Designing a minibinder for an Alteromonas STAS/SEC14 protein

The target is a STAS/SEC14 domain-containing protein from Alteromonas.

Target sequence: MLFARLKGTWNKEAAVSFAQRFKAQAAPLVERPWGHVVYLDDWDLCSPDMFPVIESLVEWCIDNNLKRAAQIYTPSAMKRQFLDRMVVEEMGDFTRACFDCEEAALAWLESELENLDHK

Starting binder sequence: PSLEEWTEMKLKEYKEKMEEAVKEKDADKAAKTIIDLRFEYYERTGGEANKKYDEFVEERLRLLEELEQ

Modelled complex:
Amino acid sequence: MLFARLKGTWNKEAAVSFAQRFKAQAAPLVERPWGHVVYLDDWDLCSPDMFPVIESLVEWCIDNNLKRAAQIYTPSAMKRQFLDRMVVEEMGDFTRACFDCEEAALAWLESELENLDHK
Amino acid sequence: PSLEEWTEMKLKEYKEKMEEAVKEKDADKAAKTIIDLRFEYYERTGGEANKKYDEFVEERLRLLEELEQ
């Protein structure tokens, strides 16, 4: 399972750097179904110019066996709508979910990935 | 249209959309409205500073905060 924490306001250069590091960290996981947790409470969203970079990263992850993503943040319409624009909610076996606490997110991921990893 | 004229037209358009979301008490619709404006403004201007635009967005964020209370 891969963990990430987003902080502050991002620009395109920060997004490119993050995407490169994220892919490198994900590389040992891509042979099997895997999950991802992202902490967004300290994230101030991003400029629109980074959107294609993050969208491309999400597509790569889904093409490389990412099956579940848990997004953790205190309820916020701005974050919800921005994430809805940036990340598909479902695609094939991939789905994402939003949580307001880590315990719920981890419980959901553990259950979902165990069901997928059976076989 | 000039950048200033385009900006004025877009702020009027988004003012009406925001008023509709507020009337419906729909925080998600209000948030999406603000986000759509930000993306359209960036696409047209590259993010250039504009006092009217900045004040418009700031005021609409305050309206959204009120909706979420």

Every structure and binding effect described here is computed rather than measured.

1. What do p.Lys32Phe and p.Phe39Leu do in the binder's second helix? The pair comes out far behind in the prediction, so the starting design remains the incumbent. Binder position 32 shifts from target Gln81 to Arg85. Leu39 keeps the phenylalanine's contacts with target Pro48, Phe51 and Arg85 but loses Phe82, suggesting that this patch prefers a broad aromatic ring, though either substitution could be responsible.

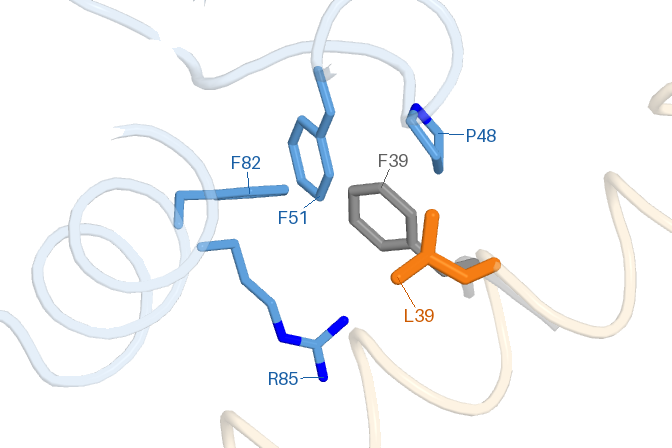
Binder p.Phe39Leu beside target Pro48, Phe51, Phe82 and Arg85, with the old side chain gray, the new one orange and target residues blue. Here and below, any dashes link polar atoms that lie close in one sampled model; the discussion ignores those that don't recur across predictions.

2. How do p.Asp36Trp and p.Phe39Pro fare in the same helix? They underperform badly in silico, and the binder cannot be placed reliably. Tryptophan cannot reproduce binder Asp36's salt bridge to target Arg85, while proline removes an aromatic ring and, lacking a backbone amide hydrogen, may disrupt the helix.

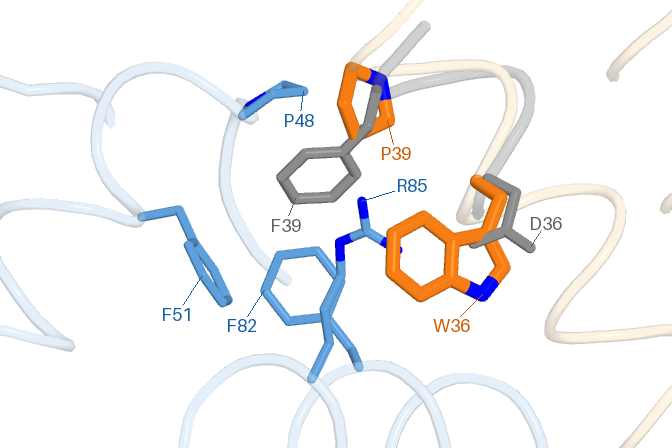
Binder p.Phe39Pro and p.Asp36Trp, overlaid on the incumbent's pose near target Phe51, Phe82 and Arg85.

3. What happens with p.Ile35Val and p.Phe39Trp, also in helix 2? Computed binding goes up, and this becomes the incumbent. Binder position 35 trades target Met78 and Phe82 for Phe51 and Arg85, keeping Gln81. Trp39 holds target Phe51 and Arg85 and reaches Pro52 in place of Pro48 and Phe82. The smaller valine and larger ring may fit well together, offsetting the loss of binder Asp36's salt bridge.

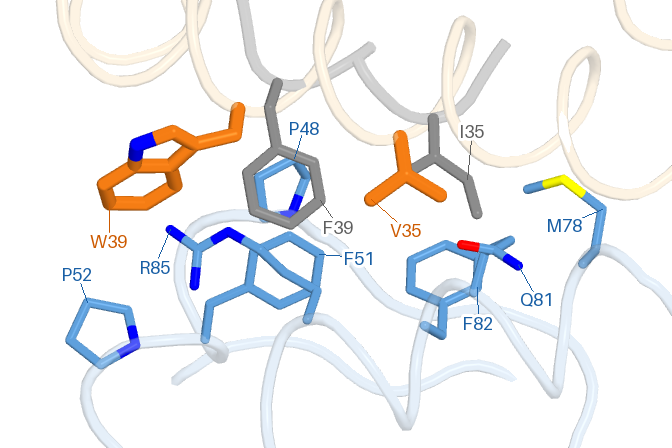
Binder p.Ile35Val and p.Phe39Trp among target Phe51, Pro52, Gln81 and Arg85.

4. Does pairing p.Ser2Thr, in a loop, with p.Leu61Met, in helix 3, change anything? The pair is predicted to stabilize the complex, and both substitutions carry forward. Binder position 2 makes no lasting target contact, and position 61 rests on target Met78 before and after. Flexible methionine might fit more comfortably, but the contacts do not explain the gain.

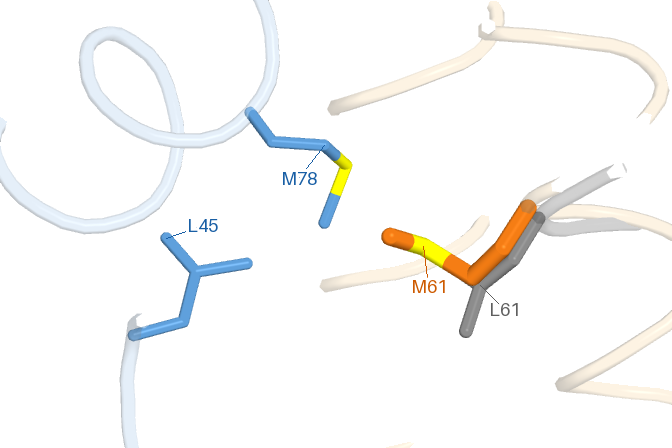
Binder p.Leu61Met beside target Leu45 and Met78.

5. What follows from p.Arg38Leu and p.Trp39Phe in helix 2? Computed binding goes down, and the incumbent stays. Binder Arg38 touches target Pro48 and hydrogen-bonds to the Cys46 backbone, whereas Leu38 meets target Phe82. The incumbent's Trp39 now spans target Pro48, Phe51, Pro52 and Arg85; the smaller phenylalanine misses Pro52, a plausible cost.

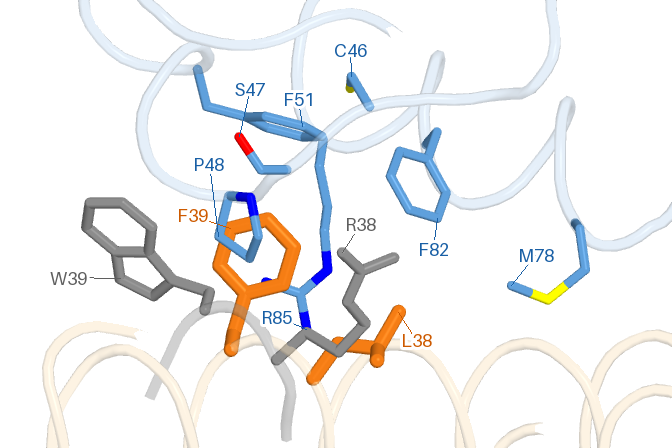
Binder p.Trp39Phe and p.Arg38Leu near target Cys46, Pro48, Phe51 and Phe82.

6. How does the design respond to p.Ala31Asp in helix 2 and p.Glu68Ser in helix 3? The combination is computed to be highly unfavorable and yields no trustworthy arrangement. Binder Ala31 nestles against target Ala77, Met78 and Gln81, where added bulk and charge probably fit poorly. Serine may also be too short to keep binder Glu68's hydrogen bond to the target Ala77 backbone.

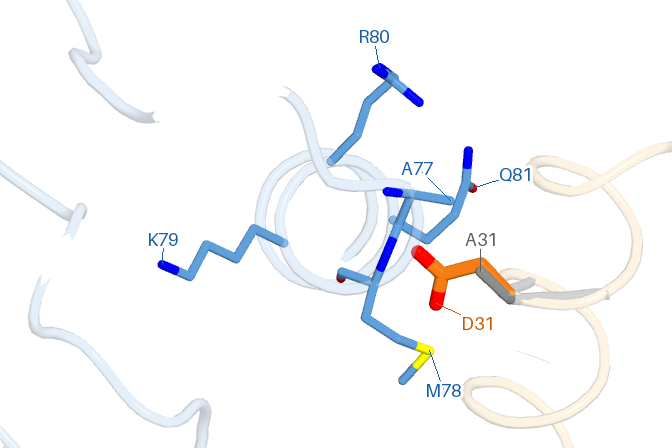
Binder p.Ala31Asp, overlaid on the incumbent's pose beside target Ala77, Met78 and Gln81.

7. What about p.Leu64Lys and p.Glu68Leu, both in helix 3? This variant comes out far behind in the prediction. Lys64 still lies against target Met78 but brings a charge to a nonpolar contact. Leu68 only grazes target Ala77, and its side chain cannot make the former backbone hydrogen bond. Either change could contribute.

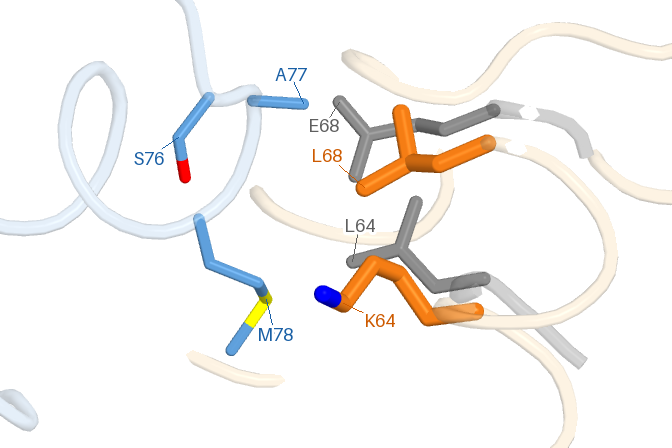
Binder p.Leu64Lys and p.Glu68Leu facing target Ser76, Ala77 and Met78.

8. Where do p.Tyr42Ala in helix 2 and p.Leu64Met in helix 3 lead? They are predicted to destabilize the complex greatly. Binder Tyr42 covers target Pro48 and Asp49, while alanine reaches only Pro48. Met64 preserves the contact with target Met78, making the missing ring the likelier cause, though it is not tested alone.

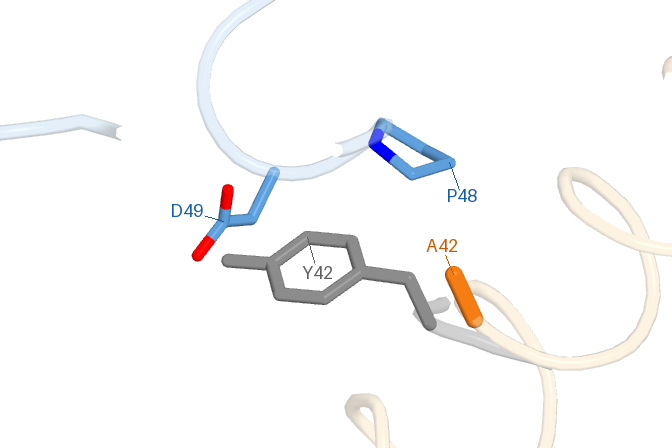
Binder p.Tyr42Ala next to target Pro48 and Asp49.

9. Do p.Asp28Glu and p.Tyr42Gln, both in helix 2, shift the result? Computed binding drops sharply. Glu28 keeps the salt bridge to target Arg80 and the hydrogen bond to Gln81, and Gln42 still meets target Pro48 and Asp49. The cost may lie in the lost aromatic surface or in nearby shifts: binder Val35 loses target Phe51, binder Trp39 loses target Pro52, and binder Lys32 approaches the similarly charged target Arg85.

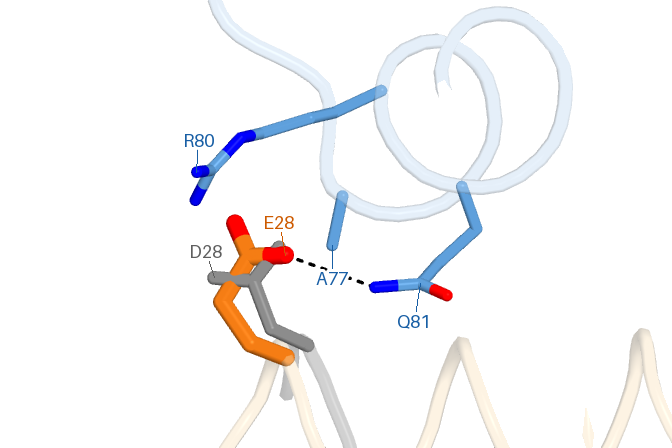
Binder p.Asp28Glu with target Ala77, Arg80 and Gln81.

10. What is the effect of p.Ala31Trp with p.Leu64Asp? The variant underperforms severely in silico, leaving no dependable model of the complex. Tryptophan probably overfills the space binder Ala31 occupies beside target Ala77, Met78 and Gln81. Aspartate also seems a poor replacement for leucine against the hydrophobic target Met78.

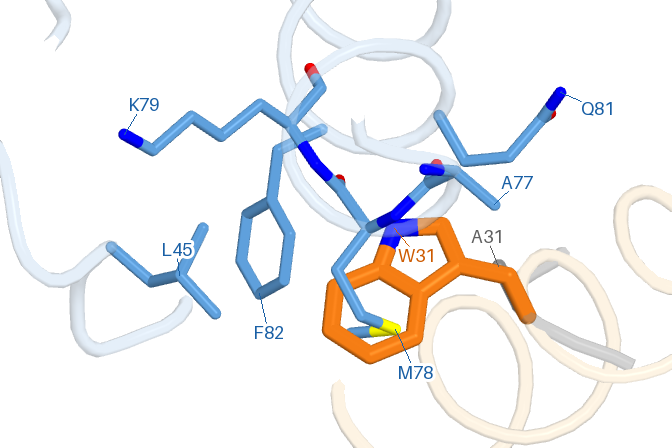
Binder p.Ala31Trp, overlaid on the incumbent's pose near target Ala77, Met78, Gln81 and Phe82.

11. How do p.Arg38Ile and p.Trp39Phe compare with the incumbent? They come out behind in the prediction. Ile38 keeps target Pro48 but gives up the hydrogen bond to the Cys46 backbone. As in trial 5, Phe39 misses target Pro52 and binder Asp28 loses its hydrogen bond to target Gln81, so the smaller ring may subtly reseat the helix.

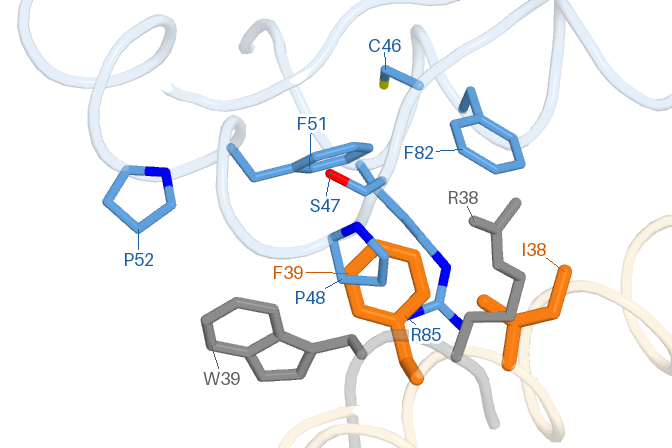
Binder p.Trp39Phe and p.Arg38Ile near target Cys46, Pro48, Phe51 and Pro52.

12. What if p.Arg38Leu comes with p.Arg60Gln in helix 3? This pair outperforms the incumbent in silico and replaces it. Leu38 exchanges arginine's contacts with target Cys46 and Pro48 for hydrophobic packing against Phe82, while neither residue at binder position 60 consistently touches the target. Trial 5 contains the same leucine, which points to the loss of binder Trp39 as the problem there, although Gln60 may contribute here.

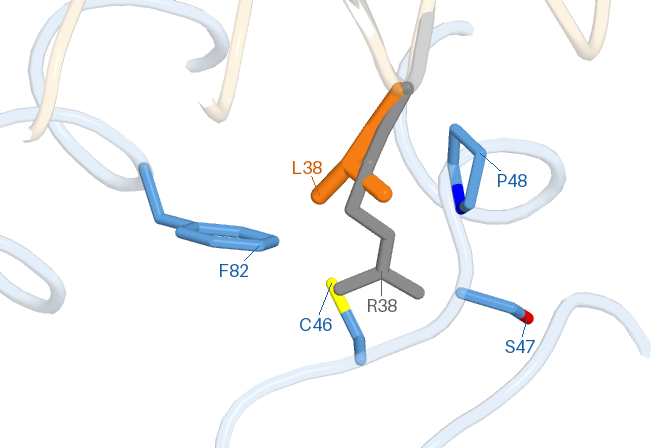
Binder p.Arg38Leu among target Cys46, Ser47, Pro48 and Phe82.

13. What comes of p.Ala31Gln and p.Ile34Val in helix 2? They are computed to be strongly unfavorable, and the binder's placement becomes uncertain. Both original residues lean on target Met78. Glutamine may crowd that spot, while the shorter valine could withdraw useful packing.

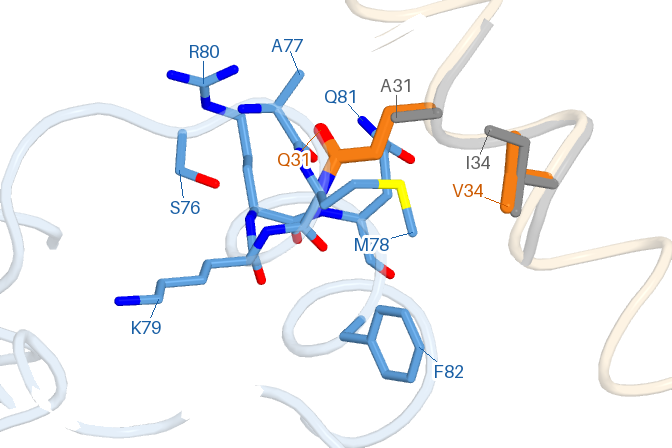
Binder p.Ala31Gln and p.Ile34Val, overlaid on the incumbent's pose near target Ala77, Met78 and Gln81.

14. And p.Ala27Arg with p.Ala31Val, a helical turn apart? Computed binding falls steeply, with no reliable bound arrangement. Binder Ala27 only brushes target Ala77, whereas Ala31 sits against target Ala77, Met78 and Gln81. Even valine may be too large there, though the bulky arginine could share the blame.

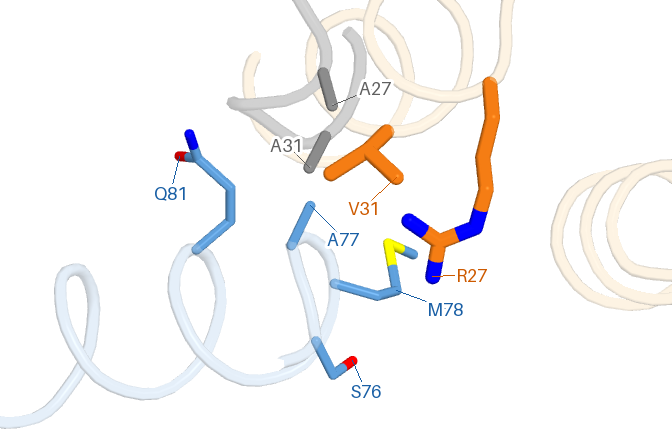
Binder p.Ala31Val and p.Ala27Arg beside target Ser76, Ala77, Met78 and Gln81.

15. How does the complex take p.Ala27Glu and p.Leu64Lys? The pair is predicted to destabilize it. Glu27, like alanine, hardly meets target Ala77, and Lys64 stays against target Met78. Binder Glu68, however, loses its hydrogen bond to the target Ala77 backbone, perhaps because the nearby lysine draws it away.

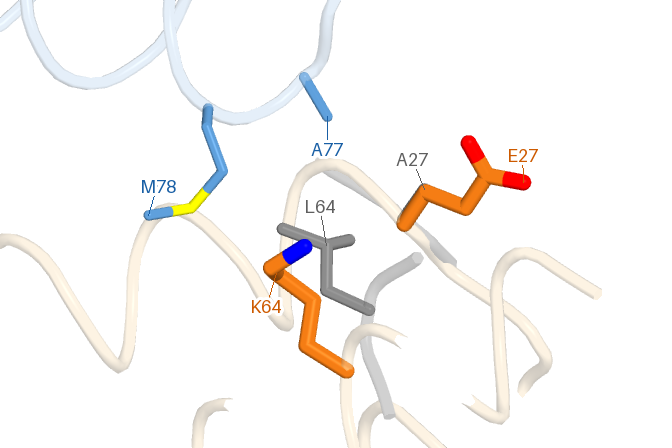
Binder p.Leu64Lys and p.Ala27Glu near target Ala77 and Met78.

16. What do p.Val35Thr and p.Tyr42Met bring to helix 2? The variant comes out far behind in the prediction. Threonine resembles valine in shape but adds a hydroxyl, and it loses target Phe51 while keeping Gln81, Phe82 and Arg85. Met42 retains target Pro48 and Asp49, but binder Trp39 slips off target Pro52. Both the added polarity and the missing tyrosine ring may matter.

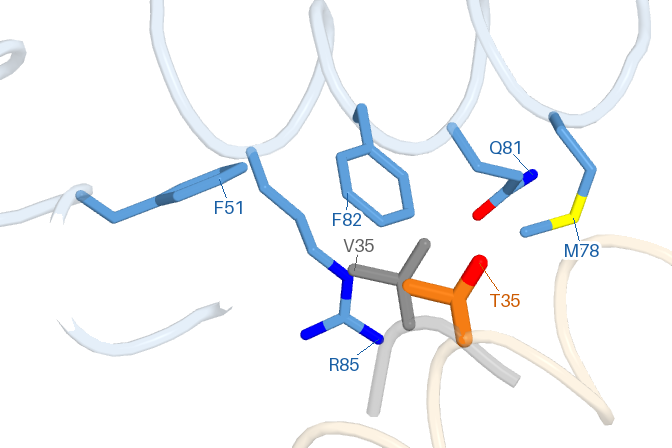
Binder p.Val35Thr among target Phe51, Gln81, Phe82 and Arg85.

The best design comes from trial 12 and carries p.Ser2Thr, p.Ile35Val, p.Arg38Leu, p.Phe39Trp, p.Arg60Gln and p.Leu61Met. It far outperforms the starting design in silico, and its interface is modelled with confidence.

Final binder sequence: PTLEEWTEMKLKEYKEKMEEAVKEKDADKAAKTIVDLLWEYYERTGGEANKKYDEFVEEQMRLLEELEQ

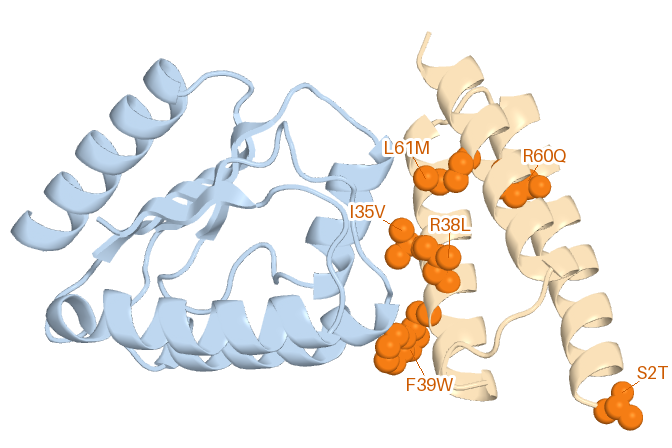
The whole final complex, with the target pale blue, the binder pale orange and side chains that differ from the start as orange spheres.

The predictions favor a largely hydrophobic face on binder helix 2. They prefer a large aromatic at position 39, where tryptophan spans target Pro48, Phe51, Pro52 and Arg85, and tyrosine at 42, over target Pro48 and Asp49. Nonpolar Val35 and Leu38 cover target Phe82, with Val35 also reaching target Phe51. Binder Ile34, Met61 and Leu64 surround target Met78 alongside the small Ala31. Polar contacts complete the interface: binder Asp28 pairs with target Arg80 and Gln81, and binder Glu68 with the target Ala77 backbone.

Because substitutions come in pairs, lessons about single positions remain inferences. Still, the predictions disfavor anything larger than alanine at binder position 31, smaller side chains at 39, loss of the ring at 42, polarity at 35 and charge at 64. They also give little reason to chase the salt bridge from binder Asp36 to target Arg85, which returns only in variants that fall behind.